Student: The target is the alpha-amylase inhibitor Paim-1 from Streptomyces olivaceoviridis: ASEPAPACVVMYESWRYTTAANNCADTVSVSVAYQDGATGPCATLPPGAVTTVGEGYLGEHGHPDHLALCPSS

The starting antibody Fv is: VH: QVQLVQSGAEVKKPGASVKVSCKAFGYLSDNTLIHWVRQAPGQGLEWVGWIEIGSGDTNYAQKFQGRVTMTRDTSISTAYMELSRLRSDDTAVYYCARESDTGDYLGIWGQGTMVTVSS VL: DIQMTQSPSSVSASVGDRVTIACRASESVKATLNWYQQRPGKAPQLLIYAASDLQSGVPSRFSGSGSGTDFTLTINSLQPEDFATYYCQQNYWPSSTFGGGTKLEIK

This is the structural model for those sequences.
């Protein structure tokens, strides 16, 4: 099982997008894990980055559950 | 920081149309939603709809379906709201507002555009 | 479109009072419920987002609570600058909705 993302990487859910904000000092790579067990693609976020990491909760997989660390490519 | 500056006040007759502009100064991502919210004198806030800057996709409150059109011109960072078949109860201040980067609240508001509909 | 019912529509209070404003949604909006303050002649300003999170710079006498359909804004120890109109807003669904507003007046 993948390790949860650090608390300084914050997940925001919206009906159209799931967003990750990297408030950490270091670059992190994360993917969204949905409550239905699906996972999104791995995204690499430099410090301060705010980016879409997956579909929102009205999408195919419903509500996201958490962000997980993922290997960067 | 993003700043939203709207076009000036308009006076219109019933049956006419009005087009209000909202120019953004600063960065807007393609995923940004610009909302339009109106307020009749002495009344509350009423959501009109939003436009997504990159795609041009829109969503309108049911009350305004068929009378409102939202567009944008990305080359000048400007969103537009056009309301047709005006009637006196469309008299209001029309605000544009930018949804936060995280998609949960309206953090940046334009100054408002007064639209007056009278004969 | 979901409906947001805000009560009371107006309230008279004195400096130092505690005021509670309620907002009810016709369907669950989970925690995606925002509170705005509007002074006469000005655009609204965000006070609280995500039902209970204070926007930066907002005094701690403001607080929000609730989830699902029932939400409250509480102002402890009213100050002169708090006499304004307050609106709730749900942004959980694609079509956003505002409550009808609560005008807070000095007694």
């Amino acid at each position: 099982a993948s390790e949860p993302a650090p608390a300084c990487v914050v997940m925001y859910e919206s009906w159209r997008y799931t967003t990750a904000a990297n408030n950490c000092a270091d670059t992190v790579s994360v993917s969204v894990a949905y409550q239905d067990g699906a996972t999104g693609p791995c995204a690499t976020l430099p410090p301060g980055a705010v980016t879409t990491v997956g579909e929102g909760y009205l999408g195919e997989h419903g509500h996201p559950d958490h962000l997980a660390l993922c290997p960067s490519s | 920081q993003v700043q939203l500056v709207q076009s000036g006040a308009e006076v219109k007759k019933p049956g006419a149309s009005v087009k209000v502009s909202c120019k953004a100064f600063g960065y807007l991502s393609d995923n940004t939603l610009i909302h339009w919210v109106r307020q009749a004198p002495g009344q509350g806030l009423e959501w009109v709809g939003w436009i997504e800057i990159g795609s041009g996709d829109t969503n309108y409150a049911q009350k305004f379906q068929g009378r409102v059109t939202m567009t944008r011109d990305t080359s000048i960072s400007t969103a537009y709201m056009e309301l047709s078949r005006l009637r006196s109860d469309d008299t209001a201040v029309y605000y544009c507002a930018r949804e936060s980067d995280t998609g949960d609240y309206l953090g940046i508001w334009g100054q408002g555009t007064m639209v007056t509909v009278s004969s | 479109d979901i409906q947001m019912t805000q009560s009371p529509s107006s309230v008279s209070a004195s400096v130092g009072d505690r005021v509670t404003i309620a907002c009810r949604a016709s369907e669950s909006v989970k925690a995606t419920l925002n509170w705005y303050q509007q002074r006469p002649g000005k655009a609204p300003q965000l006070l609280i987002y995500a039902a209970s999170d204070l926007q930066s710079g907002v005094p701690s006498r403001f607080s929000g609570s609730g989830s699902g359909t029932d939400f409250t804004l509480t102002i402890n120890s009213l100050q002169p600058e708090d006499f304004a109109t307050y609106y709730c807003q749900q942004n959980y669904w694609p079509s956003s909705t505002f409550g009808g507003g609560t005008k807070l007046e000095i007694k």

Tutor: Every structure and outcome here is a computer prediction, with no laboratory measurement behind it.

Student: Numbering each chain sequentially, say we introduce heavy N31->D, T102->I and D104->L. Gain, loss, or no real change in binding?

Tutor: A large predicted gain, making this the template. The pose shifts, and heavy I102 lies against target T19, V50, T51 and T52, with a backbone hydrogen bond to T19, where threonine met target Y12. Heavy L104 covers target Y12 and T19, whereas aspartate had no steady partner. Heavy D31 keeps only the backbone bond to target R16, giving up Y17 and T52. Better nonpolar packing may explain the gain, but no single mutation can take credit.

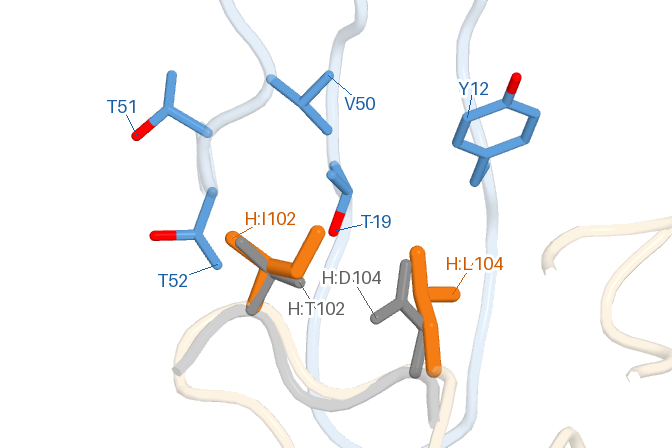
Heavy T102->I and D104->L near target Y12, T19 and V50 to T52, with the old binder laid onto the new pose, old side chains gray, new ones orange and target residues blue. Here and below, any dashes link polar atoms that lie close in one sampled model; the description keeps to bonds found in a majority of the models.

Student: Would the heavy I102->T and L106->I variant outcompete the template?

Tutor: Plausibly not; their predictions are evenly matched, so the template stays. Threonine, branched like isoleucine, keeps the same packing and backbone bond. Heavy 106 has no steady contact either way.

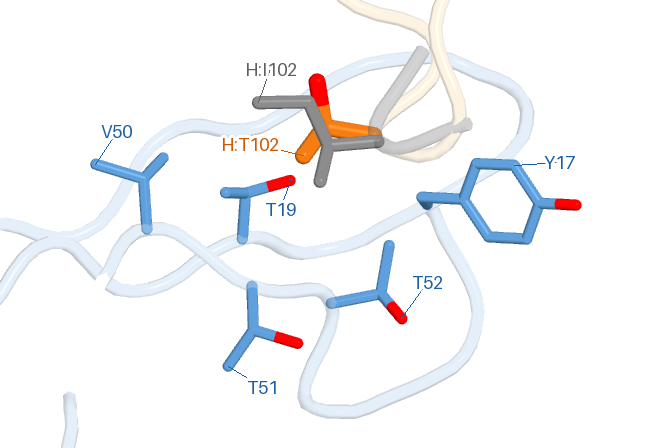
Heavy I102->T beside target Y17, T19 and V50 to T52.

Student: Does heavy L104->I with light W93->L and P94->L improve binding?

Tutor: No, a predicted regression. Both light leucines reach target W15 and L58, but light 93 loses its backbone bond to W15. Heavy 104 lets go of target T19, and heavy I102 moves its backbone bond from target T19 to S14. Those disturbances may outweigh the added packing.

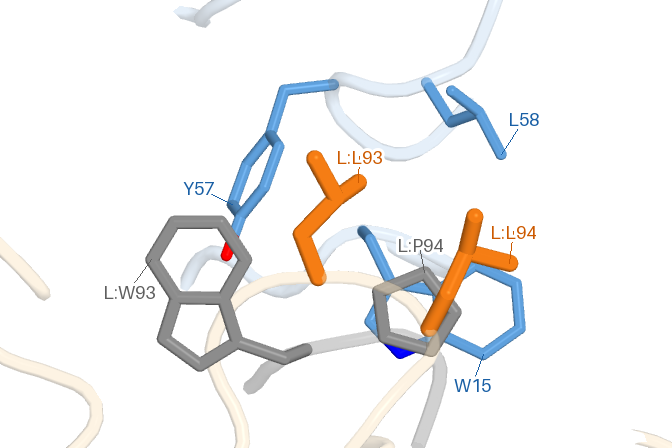
Light W93->L and P94->L near target W15, Y57 and L58.

Student: Suppose we make heavy D101->F and light P94->I. Gain, loss, or neither?

Tutor: No real change is predicted. Heavy 101 only grazes target Y17 and T52 with either side chain. Light I94 keeps target W15 and adds L58, without evident benefit.

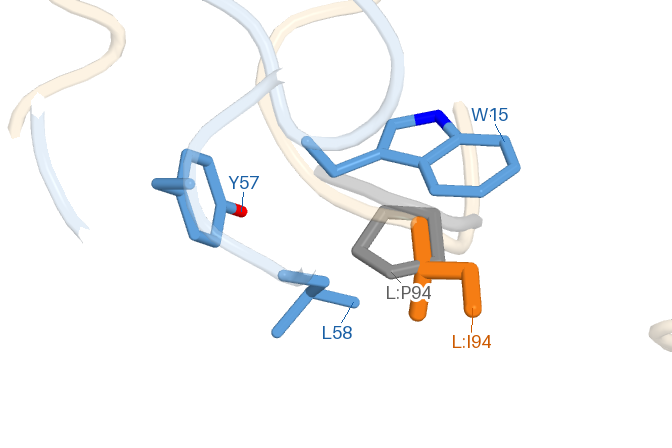
Light P94->I beside target W15, Y57 and L58.

Student: Would heavy W50->V with light W93->L beat the template?

Tutor: Probably not; they look level in the prediction. Heavy 50 loses its packing against target W15, and light 93 its backbone bond there. Target R16 also loses contacts, including its salt bridge to heavy E99. Small additions, such as light P94 reaching target L58, don't readily explain the tolerance.

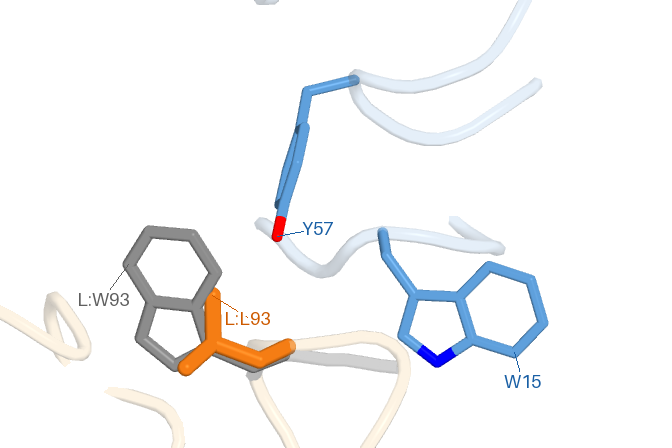
Light W93->L near target W15 and Y57.

Student: Is heavy W50->I and L104->V with light P94->Q an improvement?

Tutor: No, a large computed regression. In the template, heavy W50 and light P94 rest against target W15, and heavy L104 against target Y12 and T19. Smaller or more polar replacements could weaken both patches, but the variant cannot be placed reliably, so its contacts are unknown.

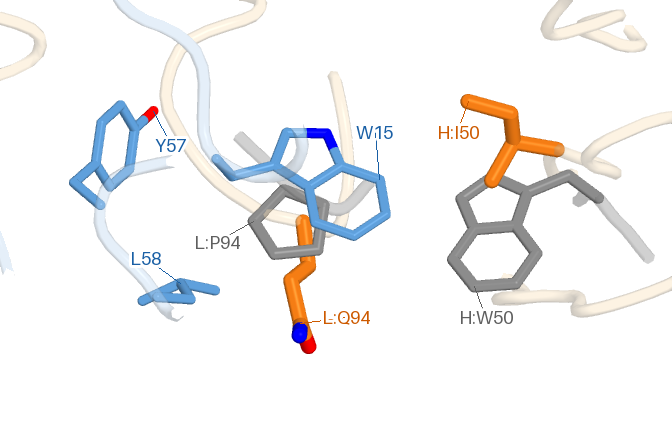
Heavy W50->I and light P94->Q with target W15, Y57 and L58.

Student: Say we engineer in heavy E99->W and G103->M. Which way does binding go?

Tutor: Toward a large predicted loss. Tryptophan cannot form the salt bridge that heavy E99 makes with target R16, and methionine adds bulk where glycine skims target Y17. Crowding is possible, though the modelled complex is too uncertain to show it.

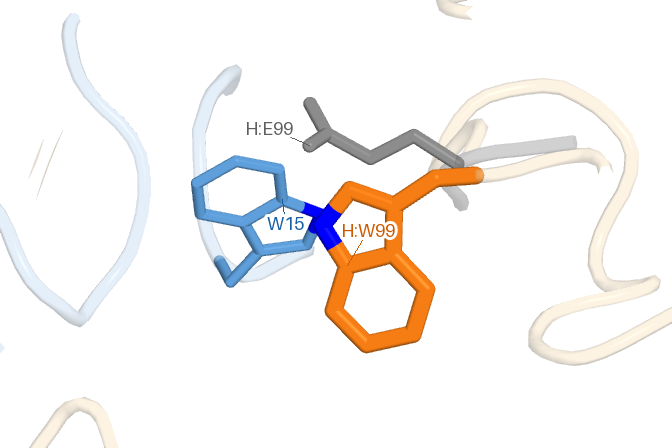
Heavy E99->W with target W15, the old binder overlaid on the new pose.

Student: Would light Y49->L and D53->L outcompete the template?

Tutor: Plausibly not; expect a tie. Light 49 loses a marginal touch on target V50, and light 53 trades a hydrogen bond to target Y12 for packing. Light K30's salt bridge to target E13 also becomes simple packing, so neither polar link seems essential.

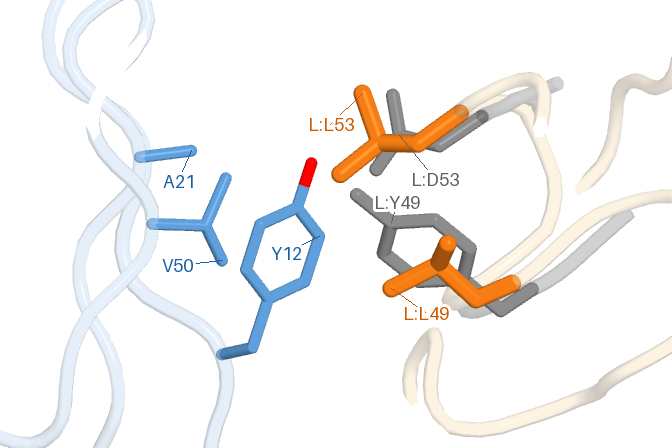
Light Y49->L and D53->L near target Y12, A21 and V50.

Student: Does heavy E99->D with light T32->I improve binding?

Tutor: Yes, a slight predicted improvement, and it becomes the template. The shorter heavy D99 loses the salt bridge to target R16. Light 32 exchanges a hydrogen bond to the backbone of target E13 for packing against Y12 and E13, which may more than compensate.

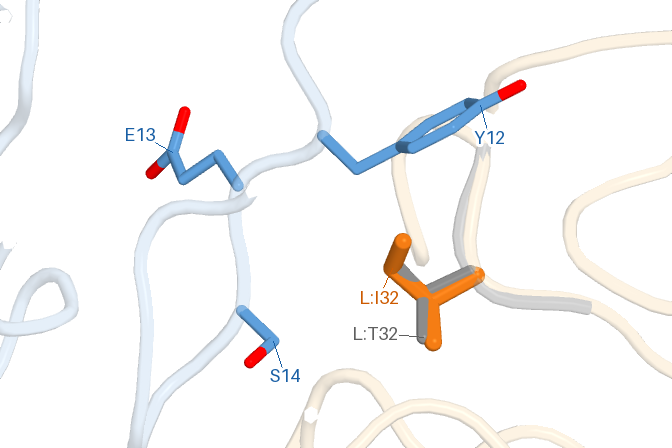
Light T32->I beside target Y12, E13 and S14.

Student: Take heavy D101->L and light I32->H. Gain, loss, or no change?

Tutor: A large loss is predicted. Light H32 retains isoleucine's partners, adds target S14 and bonds to the backbone of E13. However, heavy 101 loses its faint contacts, heavy I102 releases target T19, and heavy L33 leaves target W15. Local additions may come at the expense of the wider fit.

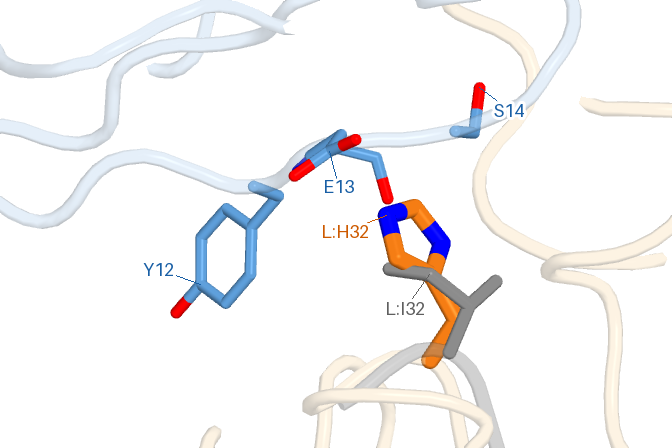
Light I32->H beside target Y12, E13 and S14.

Student: Would heavy L104->I with light P94->F win against the template?

Tutor: Probably not; they are modelled as about equal. Heavy 104 keeps target Y12 and adds T19, while light 94 keeps target W15 and adds L58. Touching more residues need not help.

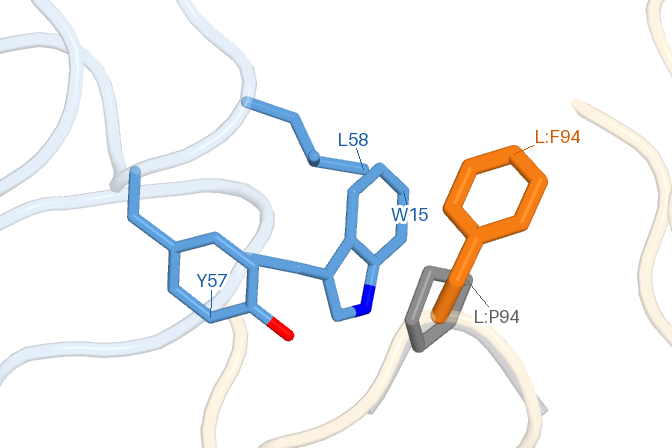
Light P94->F near target W15, Y57 and L58.

Student: Do heavy E52->I and I102->V represent an improvement?

Tutor: No, a large predicted regression, with no trustworthy placement. Isoleucine removes the charge that pairs heavy 52 with target R16, and valine shortens the side chain facing target T19 and V50 to T52. Since similarly sized threonine is tolerated at heavy 102, the lost charge is the likelier cause, though it isn't isolated.

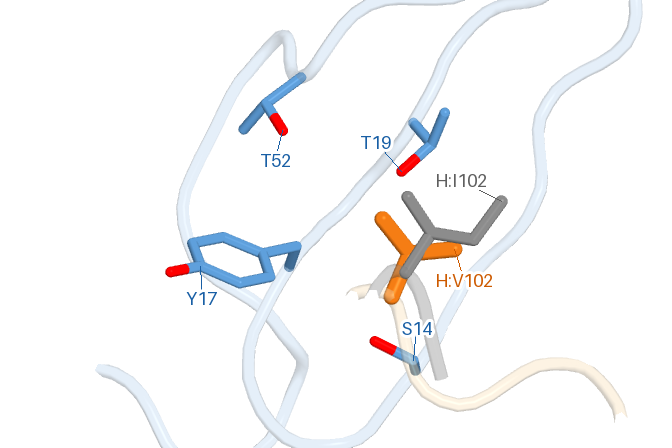
Heavy I102->V with target S14, Y17, T19 and T52, the old binder overlaid on the new pose.

Student: Say we introduce heavy I102->T and light W93->S. Gain, loss, or neither?

Tutor: A slight predicted gain, and both enter the template. Heavy T102 drops target T51 but keeps its other contacts. Light S93 makes a backbone hydrogen bond to target W15, which tryptophan only brushed in the preceding template, and light P94 reaches target L58. Threonine looked neutral earlier, so serine may help by letting its loop settle.

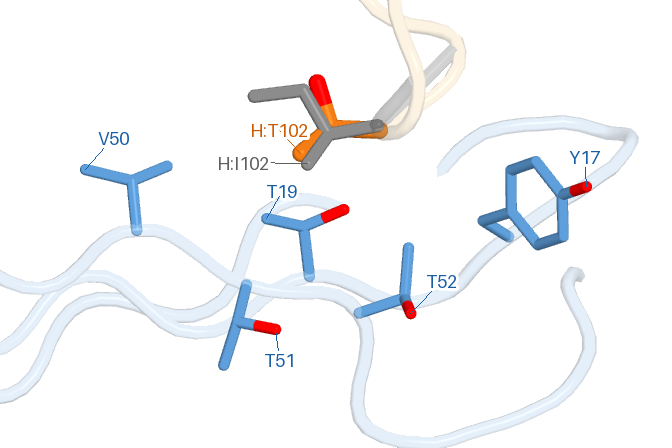
Heavy I102->T among target Y17, T19 and V50 to T52.

Student: Would heavy E52->D and L104->M outcompete this template?

Tutor: Plausibly not; predicted binding is similar. Aspartate preserves the salt bridge to target R16, and methionine covers target Y12 as leucine does. Heavy D31 gains a hydrogen bond to target Y17, while heavy T102 loses its bond to target T19.

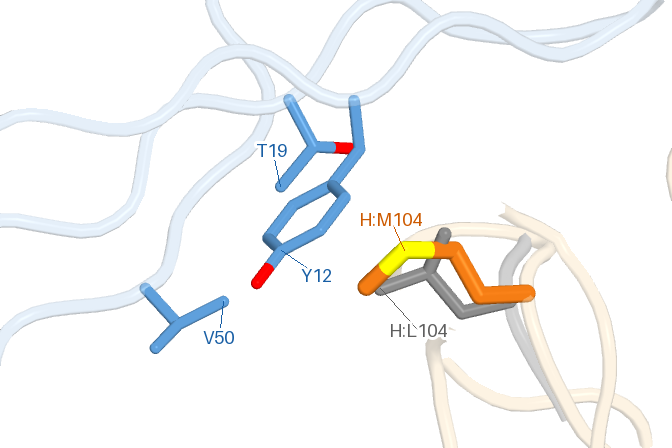
Heavy L104->M near target Y12, T19 and V50.

Student: Does heavy E52->D with G103->H improve binding?

Tutor: No; it is predicted to be neither better nor worse. The salt bridge survives, and histidine leans on target R16 and Y17, where glycine made little contact. Heavy L33 leaves target R16 and heavy T102 loses its bond to target T19, perhaps cancelling any benefit.

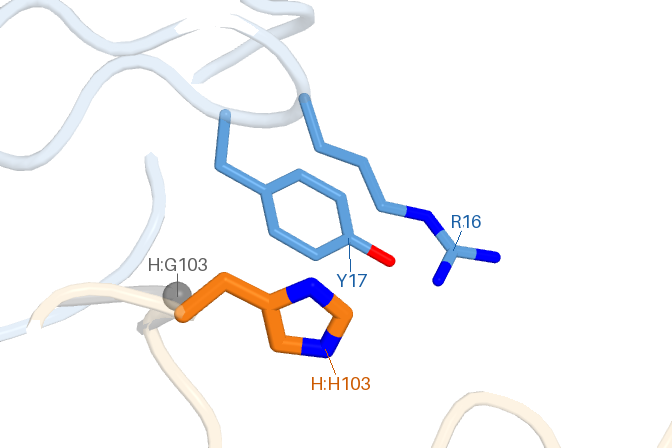
Heavy G103->H beside target R16 and Y17.

Student: Which design ranks highest overall?

Tutor: The one carrying heavy N31->D, E99->D and D104->L with light T32->I and W93->S, heavy 102 being threonine again. It is predicted to bind far better than the start: VH: QVQLVQSGAEVKKPGASVKVSCKAFGYLSDDTLIHWVRQAPGQGLEWVGWIEIGSGDTNYAQKFQGRVTMTRDTSISTAYMELSRLRSDDTAVYYCARDSDTGLYLGIWGQGTMVTVSS VL: DIQMTQSPSSVSASVGDRVTIACRASESVKAILNWYQQRPGKAPQLLIYAASDLQSGVPSRFSGSGSGTDFTLTINSLQPEDFATYYCQQNYSPSSTFGGGTKLEIK

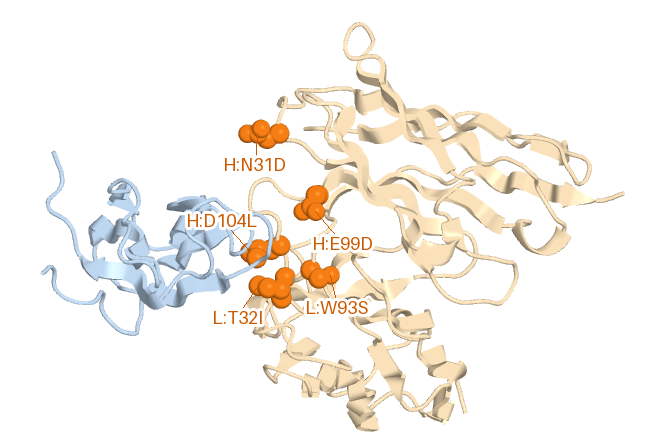
The whole final complex, target pale blue and binder pale orange, with side chains that differ from the start as orange spheres.

Student: So what does this target want from a binder?

Tutor: The predictions favor a hydrophobic side chain at heavy 104 against target Y12, whether leucine, isoleucine or methionine, and threonine or isoleucine at heavy 102 along target T19, V50 and T52. They favor an acid at heavy 52 facing target R16, and isoleucine at light 32 beside target E13. Target W15 is enclosed by heavy L33 and W50 and light P94, with backbone bonds from light Y92 and S93, although heavy 50 and light 94 can tolerate other nonpolar residues.

The predictions disfavor variants that remove the heavy 52 acid, enlarge heavy 99 and 103 together, combine heavy L101 with light H32, or trim the packing around target W15 and Y12 at once. Since the mutations come in groups, these cautions apply most firmly to the combinations tried.